# A nanobody against a Methylobacterium DUF1795 protein

The target is a DUF1795 domain-containing protein from Methylobacterium.

Target sequence: MPMSRSSRGGLPILVTGMLLCGPASAGSPVQHYSNDRFGFSVDLPAELIAEPPPDNGDGQAFHAPDNTLRVTVSGLNNALDQTLTDFIASDRARCRHQPPDYLLERPDRIVFSCMTADGILYQKTIRSGRGTDTAFVSLRIRYPASEKARWQAAVVTASNTFRILASARER

Starting nanobody, numbered sequentially along the chain: QLQLVESGGGLVQAGGSMRLSCAASGFMDFEVMGWHRQAPGKQRELVAKISDDGTSYDDSVKGRFTISRDNTKNTVYLQMNSLKVEDTAVYYCAAVDSRGGMRHSYWGQGTQVTVSS

The predicted pose of the binder on its target:
């Protein structure tokens, strides 16, 4: 009975997840955010509205005018010598399933995406430095699952441009 | 604004004991808390930390110092036993909050511990 075989196209959703976010369109309008305190930058959709900045200047939150995309970029000094895995544990714990739907682990960065109570979370966290001089910078993007097709190019662009700046000429 | 406040420092003879406390000025969940110290002319160093996953100590204090926290997770303690002159330093409390979104690290003002021979 090969008919059950032909009806088993049930893997395409897994394949269409984060990996189906192709390269971002180069023509999409972007705004550039740079954080001098922690030395990172990112490109975000030009239409996002910056929220009032936090008191200590360690990042910025943004939202789409219709609130269907929320972005937070931030840095934190690793005051207590956490590993990258330890640092993201509370973020990762918000995923409905373990392991996350998407997980990429590198020595200096972790990227994951999953469904949470608040919709899809996409997170990229990069470690800079060593030992107690380590800092973590994080890109966190949240949006409803129903908005995935609309925002996938922006997520790819933000992730690909979210980076530690080589020039740390901060006095 | 939330602050960490250390107490319990002072002068102690070598071989003695001392307990440091650090309390937050507000109600907040911390995912990790700990103690640093800085001796005159030296770099600040992590002495001990505590989280839900356990404790960690610098090798120079293992077996002599014990970190703990109370059930509220807003107060952390450092029990220091068998103190040596080289333990003389300013001791700083540090914490990282567990709130979603942007997380922050917090530092106390420091408390002096002086170990006399």

Every structure and effect here comes from a computer model's assessment of the interface, not from measurement.

## CDR1 beside target L80

Can we order the binder mutant M33L without worrying about losing binding?

Result: No, predicted binding drops sharply. M33, in CDR1, only grazes target L80, yet with leucine there the model cannot place the binder reliably. So slight a contact does not explain the loss. M33 stays.

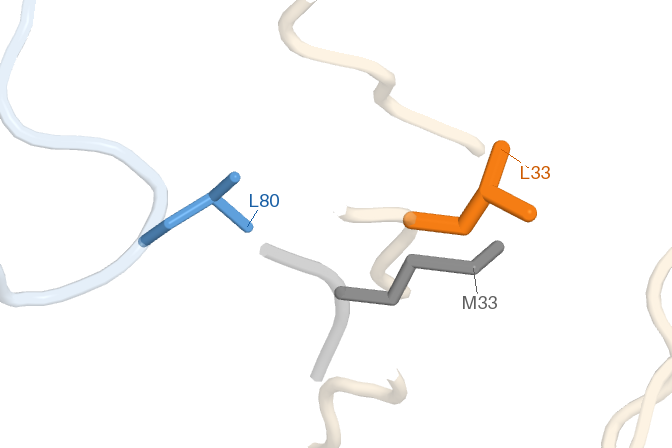
M33L beside target L80, with the old side chain gray, the new one orange and target residues blue. Throughout, dashed lines are the polar contacts of just the one model drawn; the text goes by what most predictions agree on, which may be fewer bonds.

## CDR3 across the target's strands and helix

Does S105N raise binding?

Result: It does, by a wide predicted margin. The binder's serine merely brushes target L76, N77 and A79. Asparagine rests against L76 and hydrogen-bonds to the backbone of N77, probably because its amide reaches farther toward that strand. This mutant becomes the best design so far.

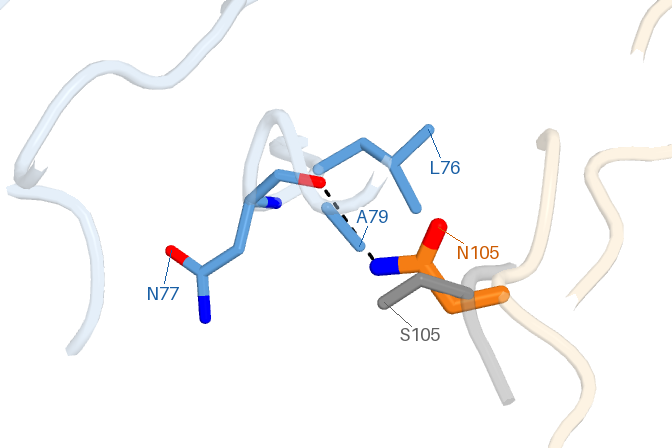
S105N with target L76, N77 and A79.

Would R103H hurt the binder's grip on the target?

Result: Yes, the modelled grip is much weaker. Binder R103 lies against F87 in the target's helix, hydrogen-bonds to its backbone and to S90, and forms a salt bridge with D91, despite the like charge of target R140 nearby. Histidine touches target L76 and F87 and hydrogen-bonds to D91 and R140, apparently a poor exchange for arginine's reach and charge. We keep R103.

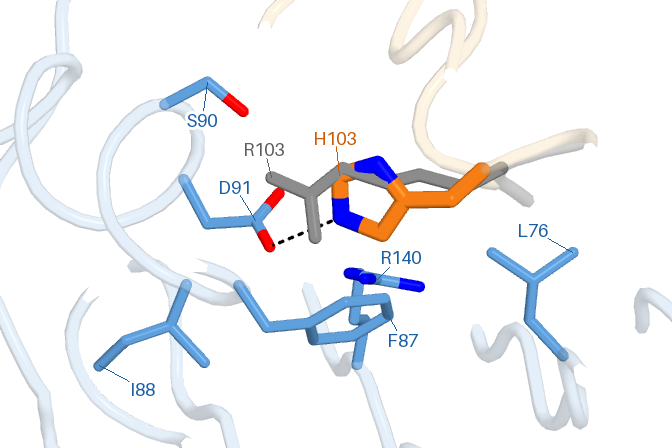
R103H with target L76, F87, S90, D91 and R140.

Is M102I affinity-enhancing, affinity-reducing or affinity-neutral?

Result: Affinity-neutral, as predicted by the model. Binder M102 lies across target strand residues G59, Q60, T72 and S74. Isoleucine trades Q60 for target P54, so this hydrophobic side chain seems to cover the patch about equally well. M102 stays.

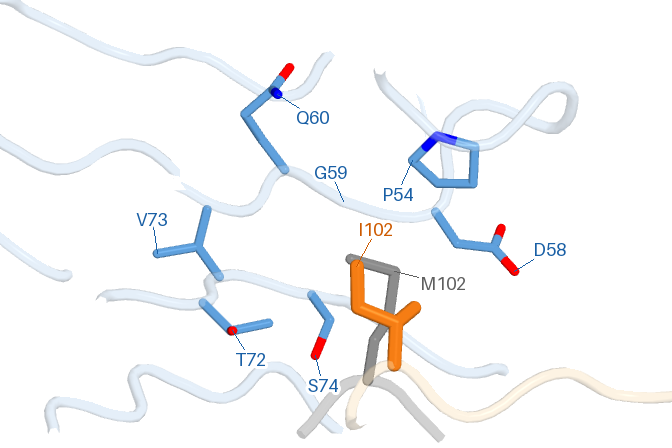
M102I with target P54, G59, Q60, T72 and S74.

Which label fits M102F: beneficial, detrimental or neutral?

Result: Neutral for predicted binding. Phenylalanine keeps methionine's partners and adds target P54 and A61. The patch appears to have room for a ring, but wider coverage brings no clear gain, and the mutation is set aside.

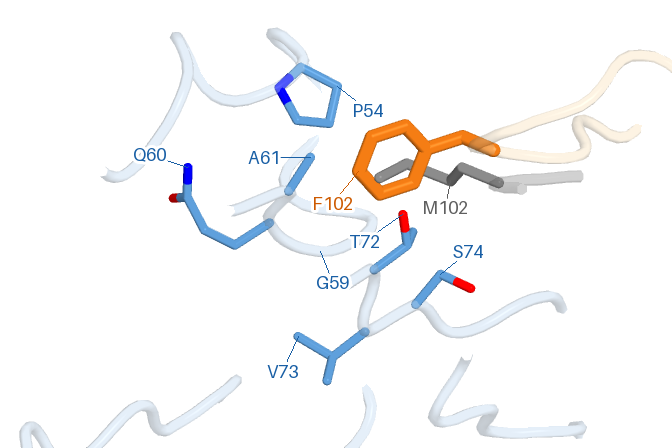
M102F with target P54, G59, Q60, A61, T72 and S74.

Can we order N105Y and count on keeping binding?

Result: No, binding is expected to fall steeply. Binder N105 fits against target L76 and bonds to the N77 backbone, whereas the tyrosine mutant has no dependable modelled position. The ring may be too bulky to sit so near the strand. N105 remains.

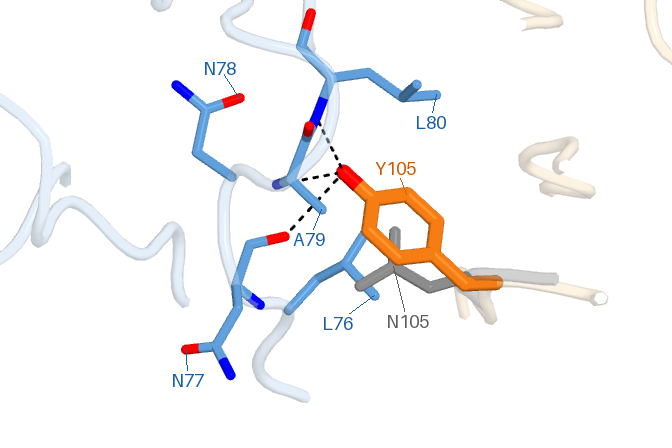
N105Y with the target stretch from L76 to L80.

Does R103V strengthen binding?

Result: It doesn't; it greatly lowers predicted binding. Valine cannot supply arginine's hydrogen bonds to target F87 and S90 or its salt bridge with D91, and the model finds no convincing complex. Losing those links to the helix is the likely cause, and R103 is retained.

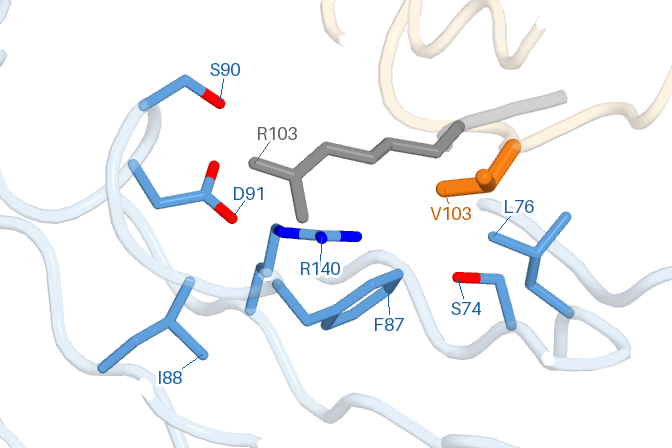
R103V with target L76, F87, S90, D91 and R140.

## Around target L80 and D91

Would A94V and S98Y together hurt the binder's grip?

Result: No, they improve the predicted grip. At the base of CDR3, alanine scarcely reaches target L80, while the larger valine packs against it. Binder S98 has no lasting target contact, but tyrosine leans on target D91 and hydrogen-bonds to both D91 and R140.

Elsewhere, binder M102 gains packing with target A61 and binder H104 with target D58, while the backbone of binder G101 gives up its bond to target R140. Either mutation could account for the improvement, since neither is tested alone. Both enter the best design so far.

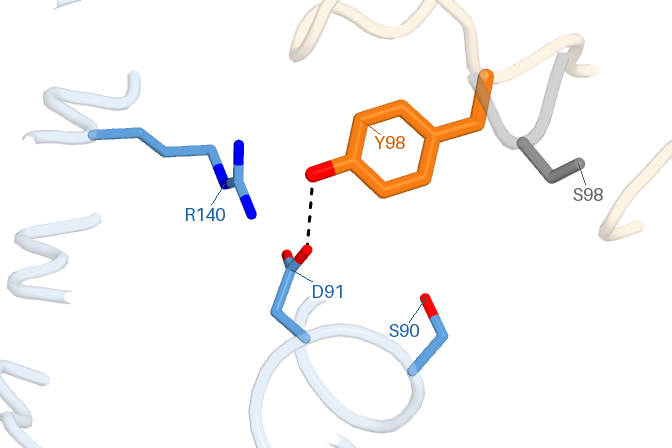
S98Y with target S90, D91 and R140, the old binder laid onto the new pose.

How would you categorise M33V: enhancing, reducing or neutral for affinity?

Result: Neutral for computed affinity. Like methionine, valine only skims target L80. Leucine fared much worse here, though in an earlier design, so hydrophobicity alone seems a poor guide to this binder position. M33 stays.

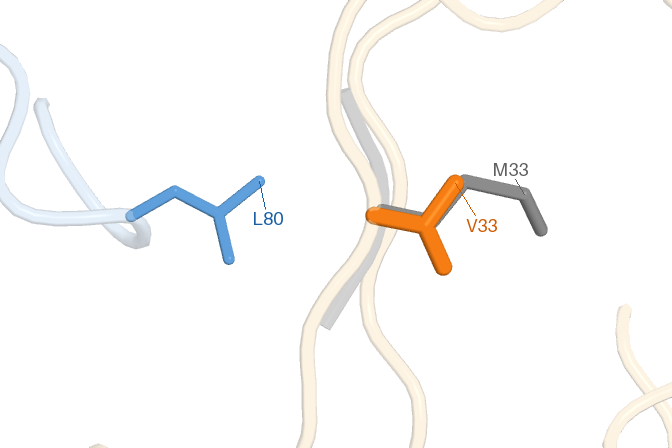
M33V beside target L80.

Is the pair Y98K and N105I beneficial, detrimental or neutral?

Result: Strongly detrimental in the prediction. Lysine loses tyrosine's bonds to target D91 and R140 and just brushes S90. Isoleucine packs against target L76 and N77, but its side chain cannot make asparagine's hydrogen bond. Binder H104 also lets go of target D58, and binder R103 sits near the like charge of target R140, although binder G101 regains its bond to that residue.

The lost polar contacts plausibly matter, but we cannot divide the blame between the mutations. Y98 and N105 both stay.

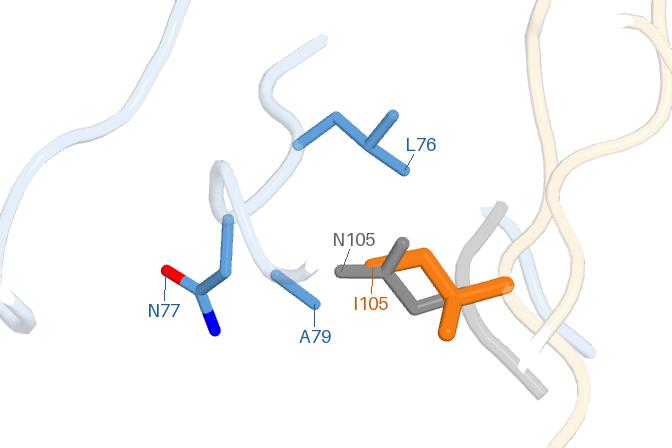
N105I with target L76, N77 and A79.

## The middle of CDR3

Can we order M102S without putting binding at risk?

Result: No, predicted binding falls a long way. Binder M102 now covers target P54, G59, Q60, A61, T72 and S74, and with serine the model settles on no trustworthy arrangement. Since isoleucine and phenylalanine are tolerated, the position probably needs hydrophobic bulk. We keep M102.

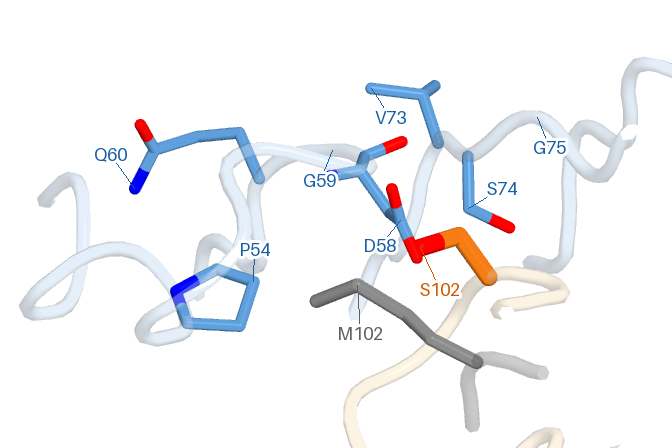
M102S laid onto the earlier design's pose, with target P54, D58, G59, Q60 and S74.

Does D97A raise binding?

Result: It does, according to the model. Neither aspartate nor alanine at this binder position makes steady contact with the target, so direct contacts do not explain the gain. Nearby, binder Y98 gains packing with target R140, binder M102 exchanges target A61 for D58, and binder H104 loses a hydrogen bond to target N56. Removing the charge may let the loop settle differently. A97 joins the best design so far.

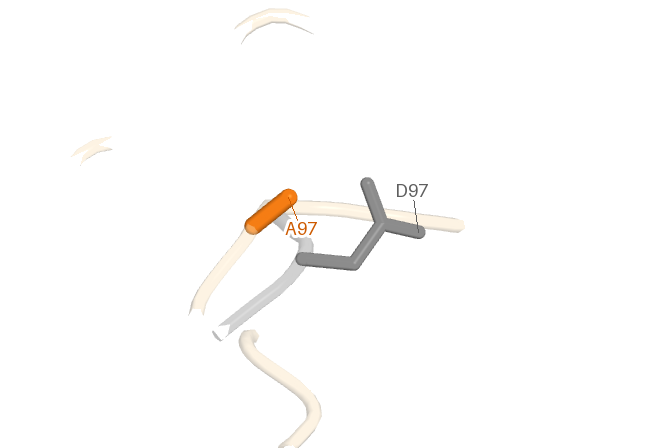
D97A, with no target residue close enough to be drawn.

Would G101D loosen the binder's hold?

Result: No, binding is predicted to hold steady. Binder G101 bonds to target T72 through its backbone. Aspartate instead packs against T72 and forms salt bridges with target R70 and R142. Meanwhile, binder V96 loses its packing with target L76, and binder M102 and H104 lose theirs with target D58. Gains and losses may cancel, and G101 stays.

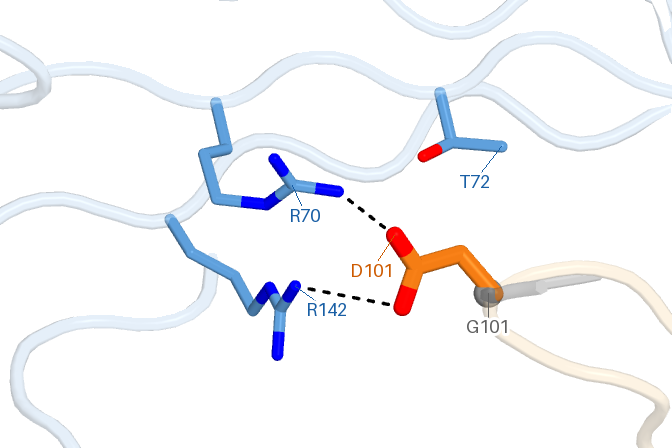
G101D with target R70, T72 and R142.

Does G101N enhance affinity, reduce it or leave it unchanged?

Result: Predicted affinity is about the same. Asparagine replaces glycine's backbone bond to target T72 with packing, and gives up the same contacts with target L76 and D58 as aspartate. It fares similarly without salt bridges, which suggests that those bridges add little overall. G101 is kept.

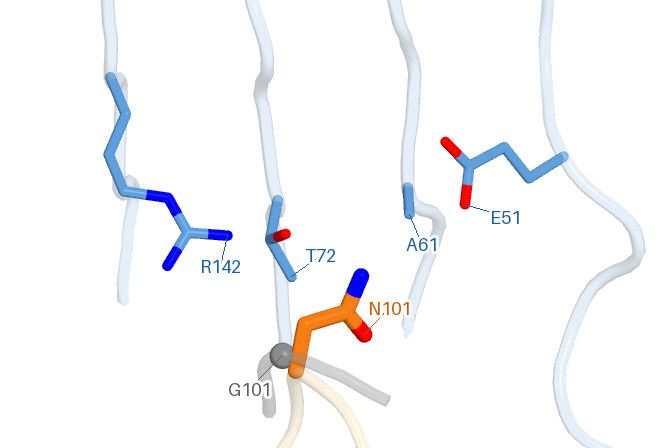
G101N with target E51, A61, T72 and R142.

Which label suits R103V now that the binder carries V94, A97 and Y98: beneficial, detrimental or neutral?

Result: Detrimental to predicted binding, though less severely than before. Valine preserves arginine's packing against target L76 and F87 but loses the hydrogen bonds and salt bridge to the helix. Binder M102 also loses its packing with target D58. The intervening mutations may cushion the loss, perhaps through the bonds from binder Y98 to target D91 and R140. R103 stays.

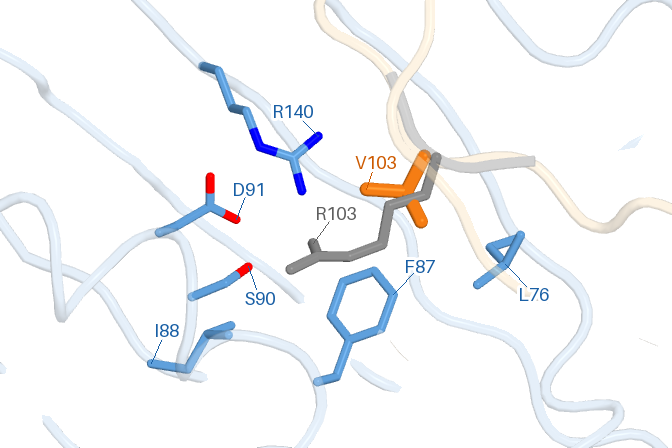
R103V with target L76, F87, I88, S90, D91 and R140.

## The whole interface

The best design overall carries A94V, D97A, S98Y and S105N. Its predicted binding is far better than that of the starting nanobody, and its interface is modelled with confidence.

Final sequence: QLQLVESGGGLVQAGGSMRLSCAASGFMDFEVMGWHRQAPGKQRELVAKISDDGTSYDDSVKGRFTISRDNTKNTVYLQMNSLKVEDTAVYYCVAVAYRGGMRHNYWGQGTQVTVSS

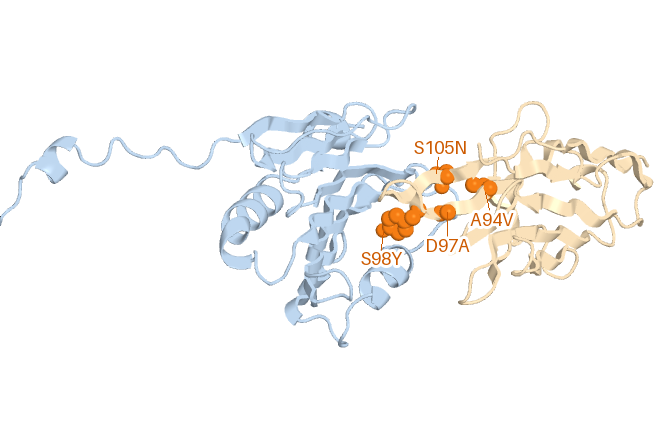
The final complex, with the target pale blue, the binder pale orange and side chains that differ from the start as orange spheres.

So what does this target want from a binder? The predictions favor hydrophobic cover around target L80, supplied by binder V32, L46 and V94. Beside them, binder H36 and K49 hydrogen-bond to that target loop's backbone, and binder W107 rests on target A79.

In CDR3, they favor a sizeable hydrophobic residue at 102 over the target's strands, with methionine, isoleucine and phenylalanine about equal. They favor arginine at 103 to engage target F87, S90 and D91, and asparagine at 105 to reach the backbone of target N77. Binder V94 and Y98 are favored as a pair, and alanine is preferred to aspartate at 97. Position 101 accepts glycine, aspartate or asparagine.

The predictions argue against serine at binder position 102, histidine or valine at 103, tyrosine at 105, and Y98K combined with N105I. At 33, they tolerate methionine or valine but disfavor leucine, however conservative that mutation looks.